The target was a BrnT family toxin from Pseudomonadota.

Target sequence: MLIDFDPAKDRVNQAKHGISLAAAESFEWDCAVIDPDTRFEYAEERFQGLGLIGNRVHMVVFTVRGDSIRIISLRKANKREEKRYADQT

Starting nanobody (VHH) sequence: QVQLQESGGGLVQPGGSLRLSCAASGFTVSTSTMSWVRQAPGEGREWVSFIFGRHGTTYYADSVKGRFTIARDNVKNTLYLLMDSLKSDDTAVYYCAKTKFGLSEDAYDYWGQGTQVTVSS

In silico complex, binder last:
């Protein structure tokens, strides 16, 4: 999957979370817990992924466009999300 | 070392069904992100479906959603594409691929040789 992102979203993510969306390249996709994001009716289907970057669980929100993944946001997981990742892996 | 071998293609009438198989060696299908990709004559590559890594979340192109099902058999180390309600637009060579994630344009580590699916009356 080719990873891309909107530079404007990347700037927002860095300001908000201190993390560049480019860090999704180091996200462990094969070991991630991935679920559809159904919180809203989005124009494109969105997904939430819980997975490791280094030794920390992260939450990634993304869309799939053919064989490309567009990263919308990326942050460290909270304690509840870390437990969810641990319980499901 | 890594090998992917597709099979199960053939000639089928519109509305028909096929099951494609992709036997893998050199890696474990059940912990890898795997894709089906097709290419019609004279056209570019079209992604069809993938299954995410160990968790196994699936996703489908809009053109096949509701008609195709991606699945895997961990014992046989095999990926499947179950195709129902086939249409002439589904005529293509179908490839299975081991998917990689990166900022480069190459989205796939390894490809199979392909299997021909022909939907014709």
């Amino acid at each position: 999957m080719l990873i891309d992102f909107d530079p404007a979203k990347d700037r927002v993510n860095q300001a908000k979370h201190g993390i560049s969306l480019a860090a999704a390249e180091s996200f462990e996709w094969d070991c991630a817990v991935i679920d559809p994001d159904t919180r809203f009716e989005y124009a494109e289907e969105r997904f939430q992924g819980l997975g490791l970057i280094g030794n920390r669980v992260h939450m990634v929100v993304f869309t799939v466009r053919g064989d490309s993944i567009r990263i919308i946001s990326l942050r460290k997981a909270n304690k509840r999300e870390e437990k969810r990742y641990a319980d499901q892996t | 070392q890594v090998q992917l071998q597709e099979s199960g293609g053939g000639l089928v009438q519109p509305g028909g069904s096929l099951r494609l198989s992709c036997a893998a060696s050199g890696f474990t299908v059940s912990t890898s992100t795997m894709s089906w990709v097709r290419q019609a004559p004279g056209e570019g590559r079209e992604w069809v479906s993938f299954i995410f890594g160990r968790h196994g979340t699936t996703y489908y192109a809009d053109s096949v959603k509701g008609r195709f099902t991606i699945a895997r058999d961990n014992v046989k180390n095999t990926l499947y594409l179950l195709m129902d309600s086939l249409k002439s637009d589904d005529t293509a060579v179908y490839y299975c691929a081991k998917t990689k994630f990166g900022l480069s344009e190459d989205a796939y580590d390894y490809w199979g040789q392909g299997t021909q699916v022909t939907v014709s009356s």

All structures and binding effects here were computed, and it would take experiments to confirm them.

## Candidate 1: A107G

Placed in the starting design, A107G seemed inconsequential for predicted binding. Ala107 in CDR3 (numbered sequentially along the chain) had rested against target Met1 and shared a backbone hydrogen bond with it. Glycine kept the bond and lost the packing, which suggested that the methyl group mattered little. The starting design remained the incumbent.

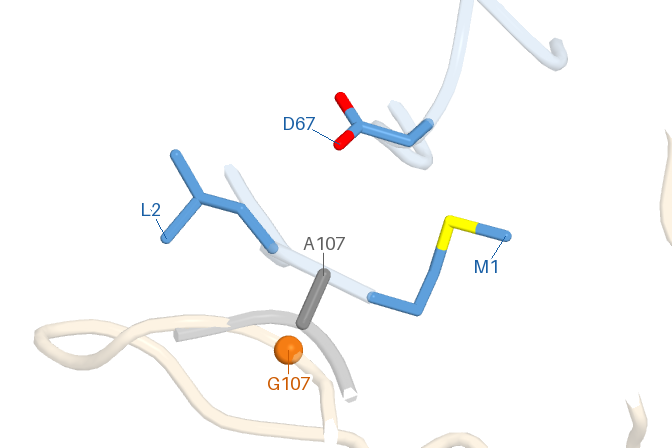
A107G beside target Met1, Leu2 and Asp67, with the old side chain gray, the new one orange and target residues blue. Each close-up shows one of several predicted models, with close polar atoms joined by dashes; the discussion ignores those that don't recur across predictions.

## Candidate 2: R54Y+H55L+Y59W+G102M

The predicted binding outlook for R54Y+H55L+Y59W+G102M was negative. In CDR2, Tyr54 lost arginine's contact with target Thr89, and Leu55 could not replace histidine's hydrogen bond to the backbone of target Ile34. The binder's unchanged Thr57 also let go of Ile34, while Trp59 and CDR3's Met102 kept their predecessors' contacts. A loosened CDR2 was a plausible cause, but no single substitution could be blamed.

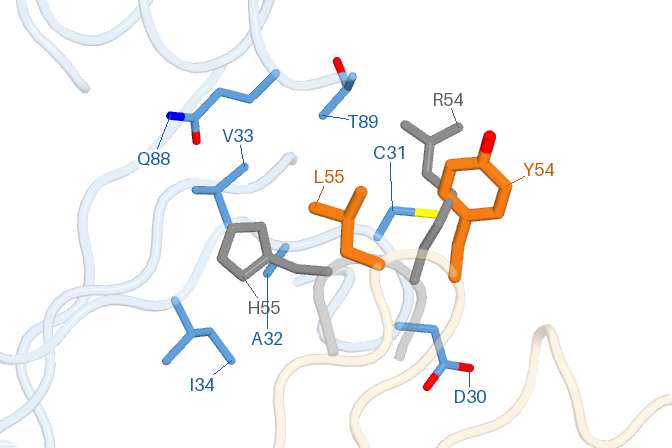
H55L and R54Y near target Asp30 to Ile34, Gln88 and Thr89.

## Candidate 3: F52W

The computed affinity of F52W came out about even with the incumbent's. Phe52 in CDR2 had sat against a hydrophobic patch formed by target Ile34, Phe62 and Ile69. Tryptophan kept the first two and traded Ile69 for target Trp29, so the patch apparently accepted a bigger, mostly nonpolar ring without rewarding it.

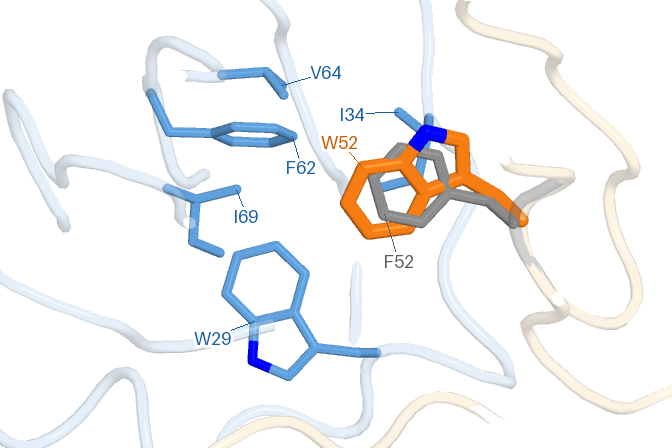
F52W among target Trp29, Ile34, Phe62, Val64 and Ile69.

## Candidate 4: Y59W

Adding Y59W was expected to make little difference to binding. Either ring at this CDR2 position lay against target Phe47 and Val64. Nearby, binder Thr57 lost its hold on target Ile34, and binder Phe52 exchanged target Phe62 for Trp29. Neither Y59W nor the loss of the Thr57 contacts therefore seemed enough to explain candidate 2.

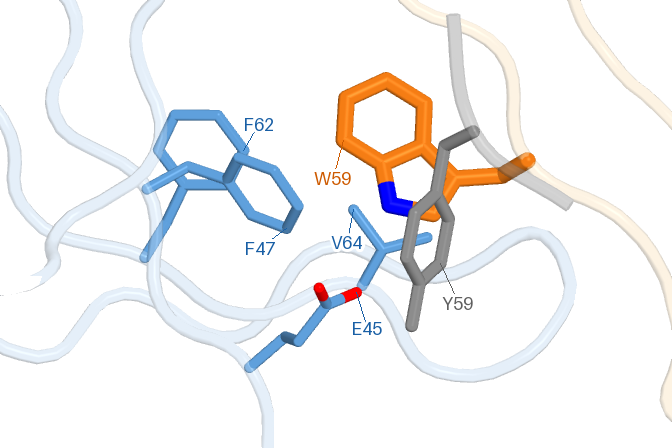
Y59W with target Glu45, Phe47, Phe62 and Val64.

## Candidate 5: T31R

Relative to the incumbent, T31R made the modelled interaction neither stronger nor weaker. Thr31 in CDR1 only grazed target Asp30. Arginine offered a complementary charge, but it stayed just as peripheral and formed no salt bridge.

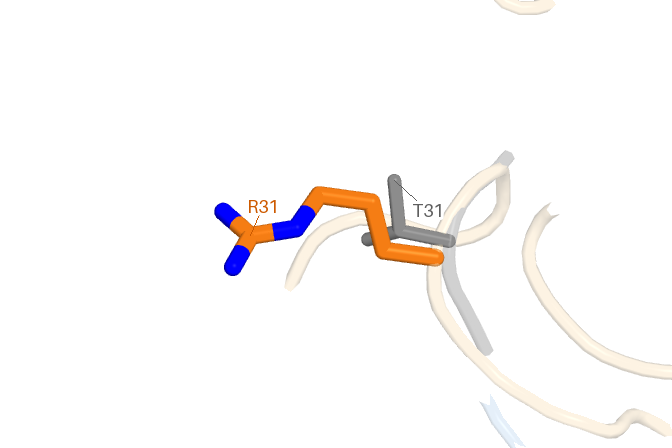
T31R, with no target residue close enough to be drawn.

## Candidate 6: T57A

The T57A substitution spared predicted affinity. Alanine removed the CDR2 hydroxyl that had bonded to the backbone of target Ile34, while keeping nonpolar contact with that residue. The bond may have been worth little, as often happens when water can satisfy the same groups.

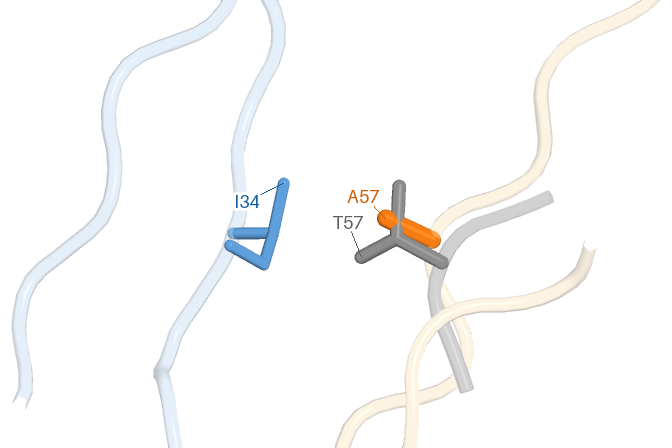
T57A next to target Ile34.

## Candidate 7: F52Y

In the incumbent, F52Y appeared highly unfavorable to predicted binding. No reliable complex emerged, so the new contacts were unknown. Since the larger tryptophan had been tolerated, bulk alone was an unlikely cause. More probably, the hydroxyl at the ring's tip found no room or no partner among target Ile34, Phe62 and Ile69.

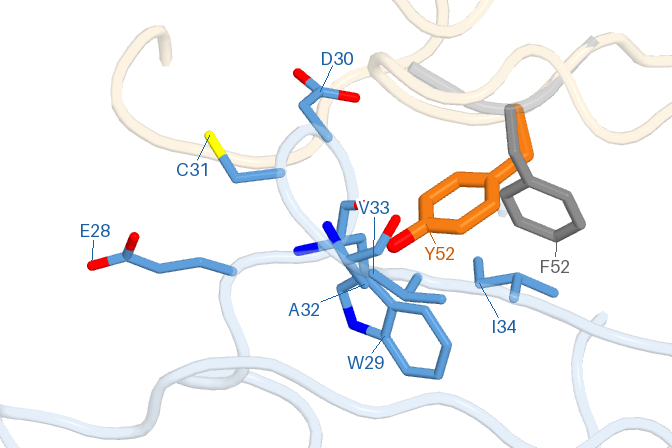
F52Y laid onto the earlier design's pose, beside target Glu28 to Ile34.

## Candidate 8: F50W

For F50W, the computed binding outlook was neutral. Tryptophan covered target Met1 and Val64 as Phe50 in CDR2 had, while binder Phe52 lost contact with target Ile69. The extra ring area reached no new partner.

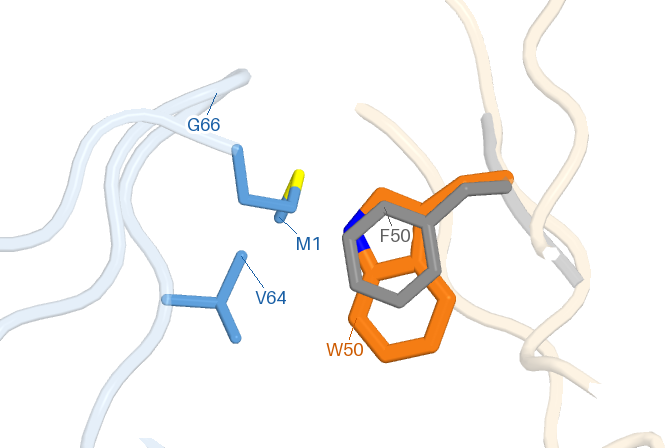
F50W with target Met1, Val64 and Gly66.

## Candidate 9: T57D+K100N+S104R+A107G

Set against the incumbent, T57D+K100N+S104R+A107G came out behind in predicted affinity. Asp57 lost threonine's contacts with target Ile34 and found no stable replacement. In CDR3, Asn100 and Gly107 kept their backbone bonds to target Met1, Arg104 stayed peripheral, and Tyr108 stopped leaning on target Asp67. With T57A and A107G each neutral alone, a carboxylate near hydrophobic surface was a reasonable suspect, though it was never isolated.

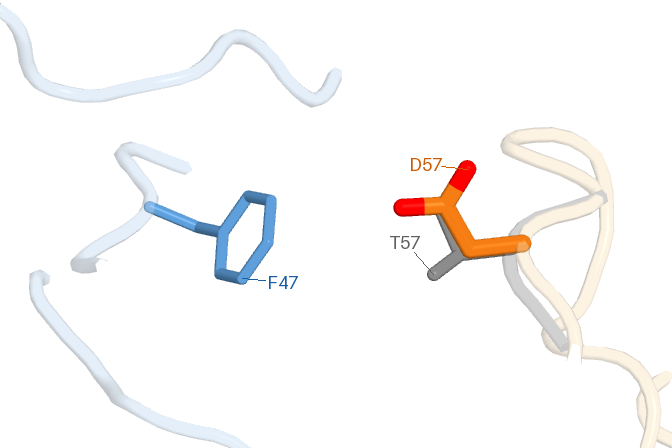
T57D near target Phe47, with the old binder laid onto the new pose.

## Candidate 10: T33N+F50Y+F101E+L103D

Adding T33N+F50Y+F101E+L103D was predicted to make binding much weaker, and the binder could not be placed with confidence. Thr33 in CDR1 had hydrogen-bonded to target Asp30, and binder Phe50 had covered target Met1 and Val64. In CDR3, Phe101 had nestled among target Met1, Trp29 and Ile69, with Leu103 against target Ile3 and Glu25. Making both CDR3 residues acidic probably sacrificed hydrophobic burial and invited repulsion, although the other substitutions could also have contributed.

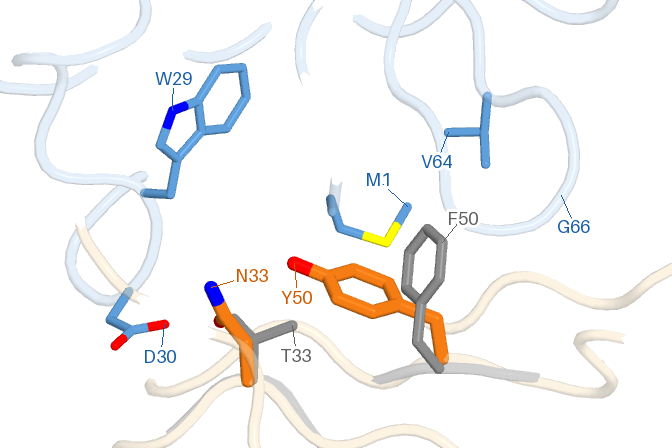
F50Y and T33N laid onto the earlier pose, near target Met1, Trp29, Asp30 and Val64.

## Candidate 11: T31F+F52D+R54I+Y108V

Compared with the incumbent, T31F+F52D+R54I+Y108V made the computed interaction far weaker, leaving no trustworthy structure. Binder Thr31 had been marginal, whereas Arg54 had touched target Thr89 and Tyr108 had hydrogen-bonded to target Asp67. The likeliest culprit, by inference only, was F52D, which swapped an aromatic ring for a charge at the target's hydrophobic patch.

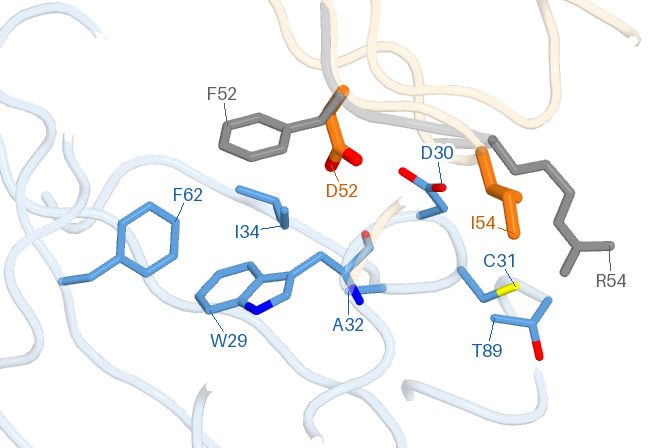
F52D and R54I laid onto the earlier pose, near target Asp30, Ile34, Phe62 and Thr89.

## Candidate 12: S32T+G53E+F101Y+S104I

The S32T+G53E+F101Y+S104I combination severely compromised predicted affinity and gave no dependable binding mode. Binder Ser32 and Gly53 had only brushed target Asp30, as Ser104 had target Leu2. Glu53 may have crowded or repelled that aspartate, and Tyr101 may have forced a hydroxyl into nonpolar surroundings. These effects could not be separated.

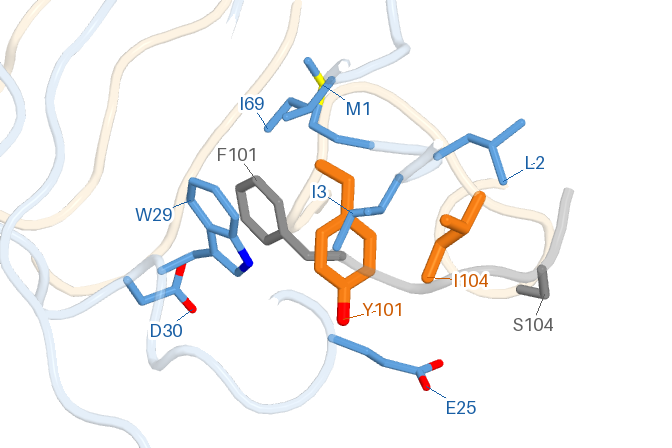
F101Y and S104I laid onto the earlier pose, near target Met1, Leu2, Ile3, Trp29 and Ile69.

## Candidate 13: S104Y

S104Y seemed to matter little for modelled binding. Like serine, tyrosine at this CDR3 position hardly reached target Leu2, although neighboring Leu103 picked up target Ala22. The site appeared to have room for a large side chain but little for it to grip.

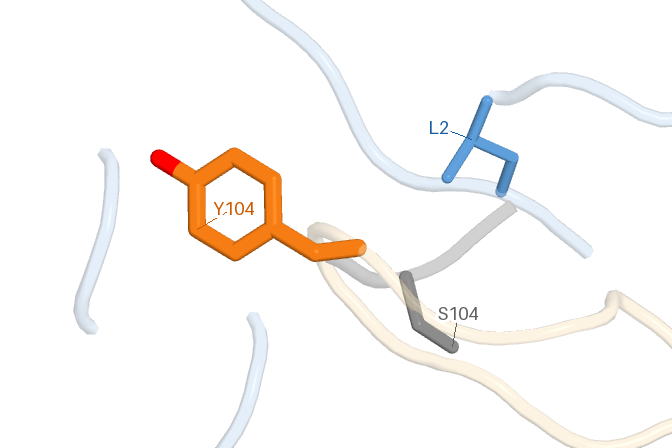
S104Y beside target Leu2.

## Candidate 14: F50D+G53R+S104N+Y108F

The predicted outlook for F50D+G53R+S104N+Y108F was strongly negative, with no credible complex to inspect. Asp50 removed the ring that had covered target Met1 and Val64, Phe108 lacked the hydroxyl for bonding to target Asp67, and Asn104 altered a peripheral site. Binder Gly53 had now been replaced by both charges in failing candidates, hinting at limited space, though each time other substitutions could have explained the loss.

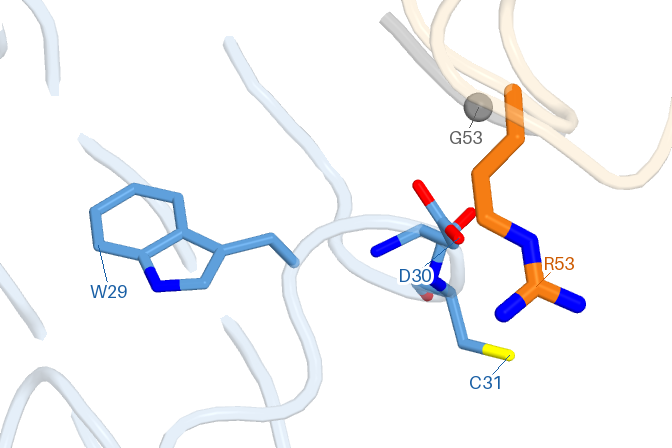
G53R laid onto the earlier pose, beside target Trp29, Asp30 and Cys31.

## Candidate 15: Y59V

The predicted affinity of Y59V came out ahead, making this the new incumbent. Valine reached target Phe47 and Val64 as tyrosine had, so that nonpolar surface did not seem to require a ring. Elsewhere, binder Phe101 gained target Ile3, and Tyr108 lost its packing against target Asp67. These small shifts did not clearly explain the gain.

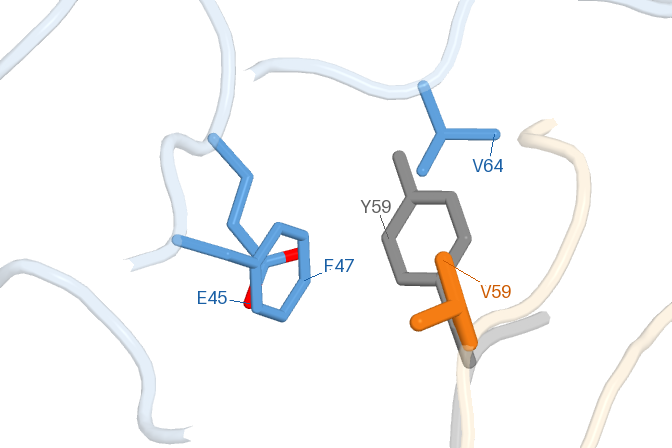
Y59V with target Glu45, Phe47 and Val64.

## Candidate 16: E105G

Adding E105G was expected to tighten binding, and it was carried forward with Y59V. Neither residue at this CDR3 position did more than skim target Leu2. Along the loop, Leu103 gained target Ala22, Tyr108 settled back against target Asp67, and Phe101 lost target Ile3. Glycine may have let the loop adjust, or removing a negative charge may have suited the acidic site.

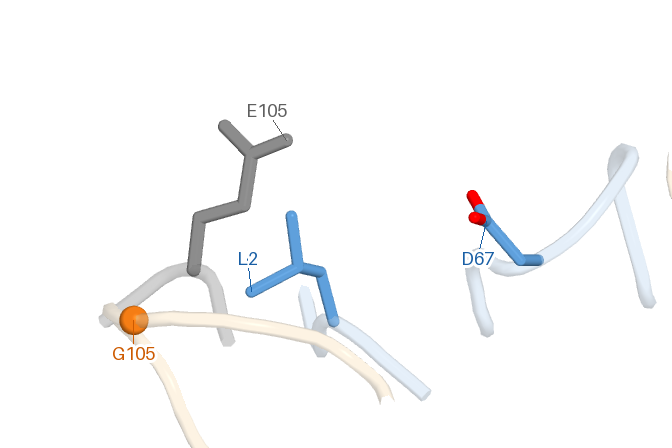
E105G near target Leu2 and Asp67.

## Candidate 17: S32Y+T57S+V59Y+Y108D

Relative to the incumbent, S32Y+T57S+V59Y+Y108D strengthened the predicted interaction, and all four substitutions were kept. Tyr32 in CDR1 lay against target Asp30, which serine had scarcely reached. Ser57 retained the hydrogen bond to target Ile34 but shed threonine's packing against Ile34 and Phe47. The restored Tyr59 still covered target Phe47 and Val64.

Asp108 made no lasting contact, giving up target Asp67 as might be expected of like charges. At the target's N-terminus, Met1 gained a hydrogen bond to its backbone from binder Asp109 and contact with framework Trp47, while losing its packing with binder Thr99. Binder Phe101 also regained target Ile3. The credit belonged to the set, so undoing Y59V was not shown to help in itself.

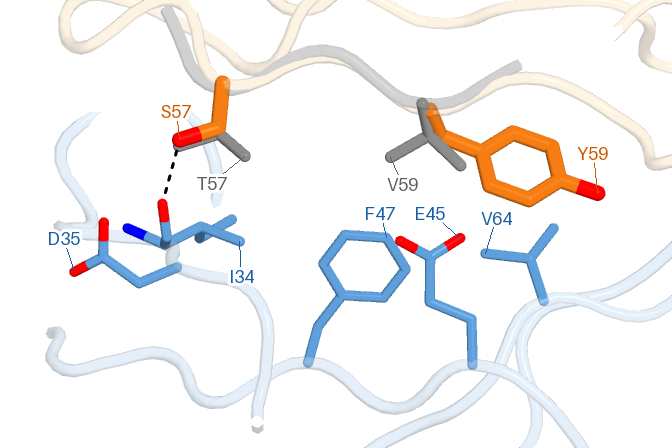
V59Y and T57S with target Ile34, Asp35, Glu45, Phe47 and Val64.

## Candidate 18: S57T

The S57T reversion left computed affinity essentially unchanged. Threonine's methyl group restored packing against target Ile34, and the hydrogen bond persisted. That extra contact apparently added little, and the incumbent kept Ser57.

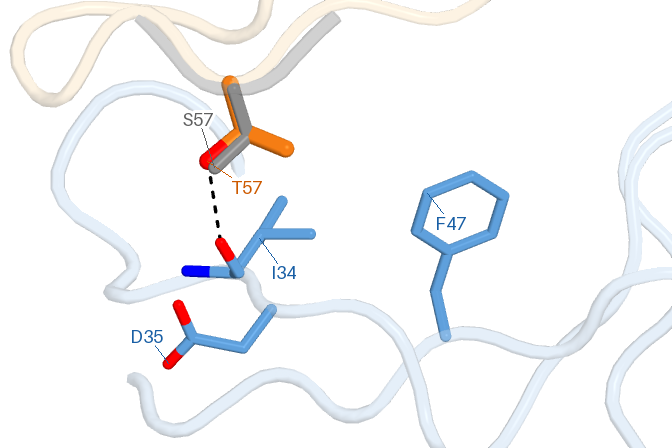
S57T beside target Ile34, Asp35 and Phe47.

## Candidate 19: T99I

Placed in the incumbent, T99I appeared inconsequential for predicted binding and was not kept. Thr99 in CDR3 was by then only in glancing contact with target Met1. Isoleucine skimmed Met1 and target Asp30, apparently burying too little surface to profit from being more hydrophobic.

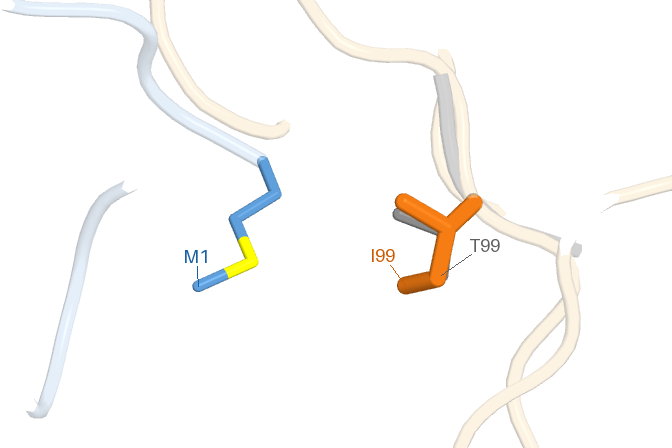
T99I next to target Met1.

## The final design and what the target wanted

Candidate 17 was the best overall, differing from the start by S32Y+T57S+E105G+Y108D. It was predicted to bind far better than the starting design, with a confidently modelled interface.

Final sequence: QVQLQESGGGLVQPGGSLRLSCAASGFTVSTYTMSWVRQAPGEGREWVSFIFGRHGSTYYADSVKGRFTIARDNVKNTLYLLMDSLKSDDTAVYYCAKTKFGLSGDADDYWGQGTQVTVSS

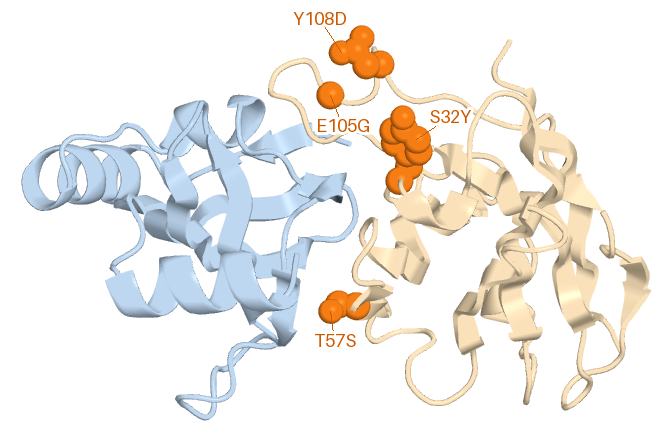
The final complex, with the target pale blue, the binder pale orange and the side chains that differ from the start as orange spheres.

The predictions favored a hydrophobic center: binder Phe50 on target Met1 and Val64, Phe52 on target Ile34 and Phe62, Phe101 among target Met1, Ile3, Trp29 and Ile69, and Leu103 on target Ile3, Ala22 and Glu25. Tryptophan was tolerated at binder positions 50 and 52 without benefit. At 59, valine, tyrosine and tryptophan all covered target Phe47 and Val64, with valine best in single comparisons.

Around that center, the backbones of binder Lys100 and Gly102 paired with the target's N-terminal residues, binder Thr33 and the Arg54 backbone held target Asp30, and framework Lys65 formed a salt bridge with target Glu45. The predicted gains came from outside the center, including glycine at 105 and the combination containing Tyr32 and Asp108. Small, uncharged residues suited position 57, while single substitutions at 31, 99, 104 and 107 changed little.

The clearest thing to avoid was tyrosine at binder position 52. On the weaker evidence of combined substitutions, the predictions also favored keeping Gly53 and Phe101, and keeping acidic side chains out of positions 50, 52, 57, 101 and 103.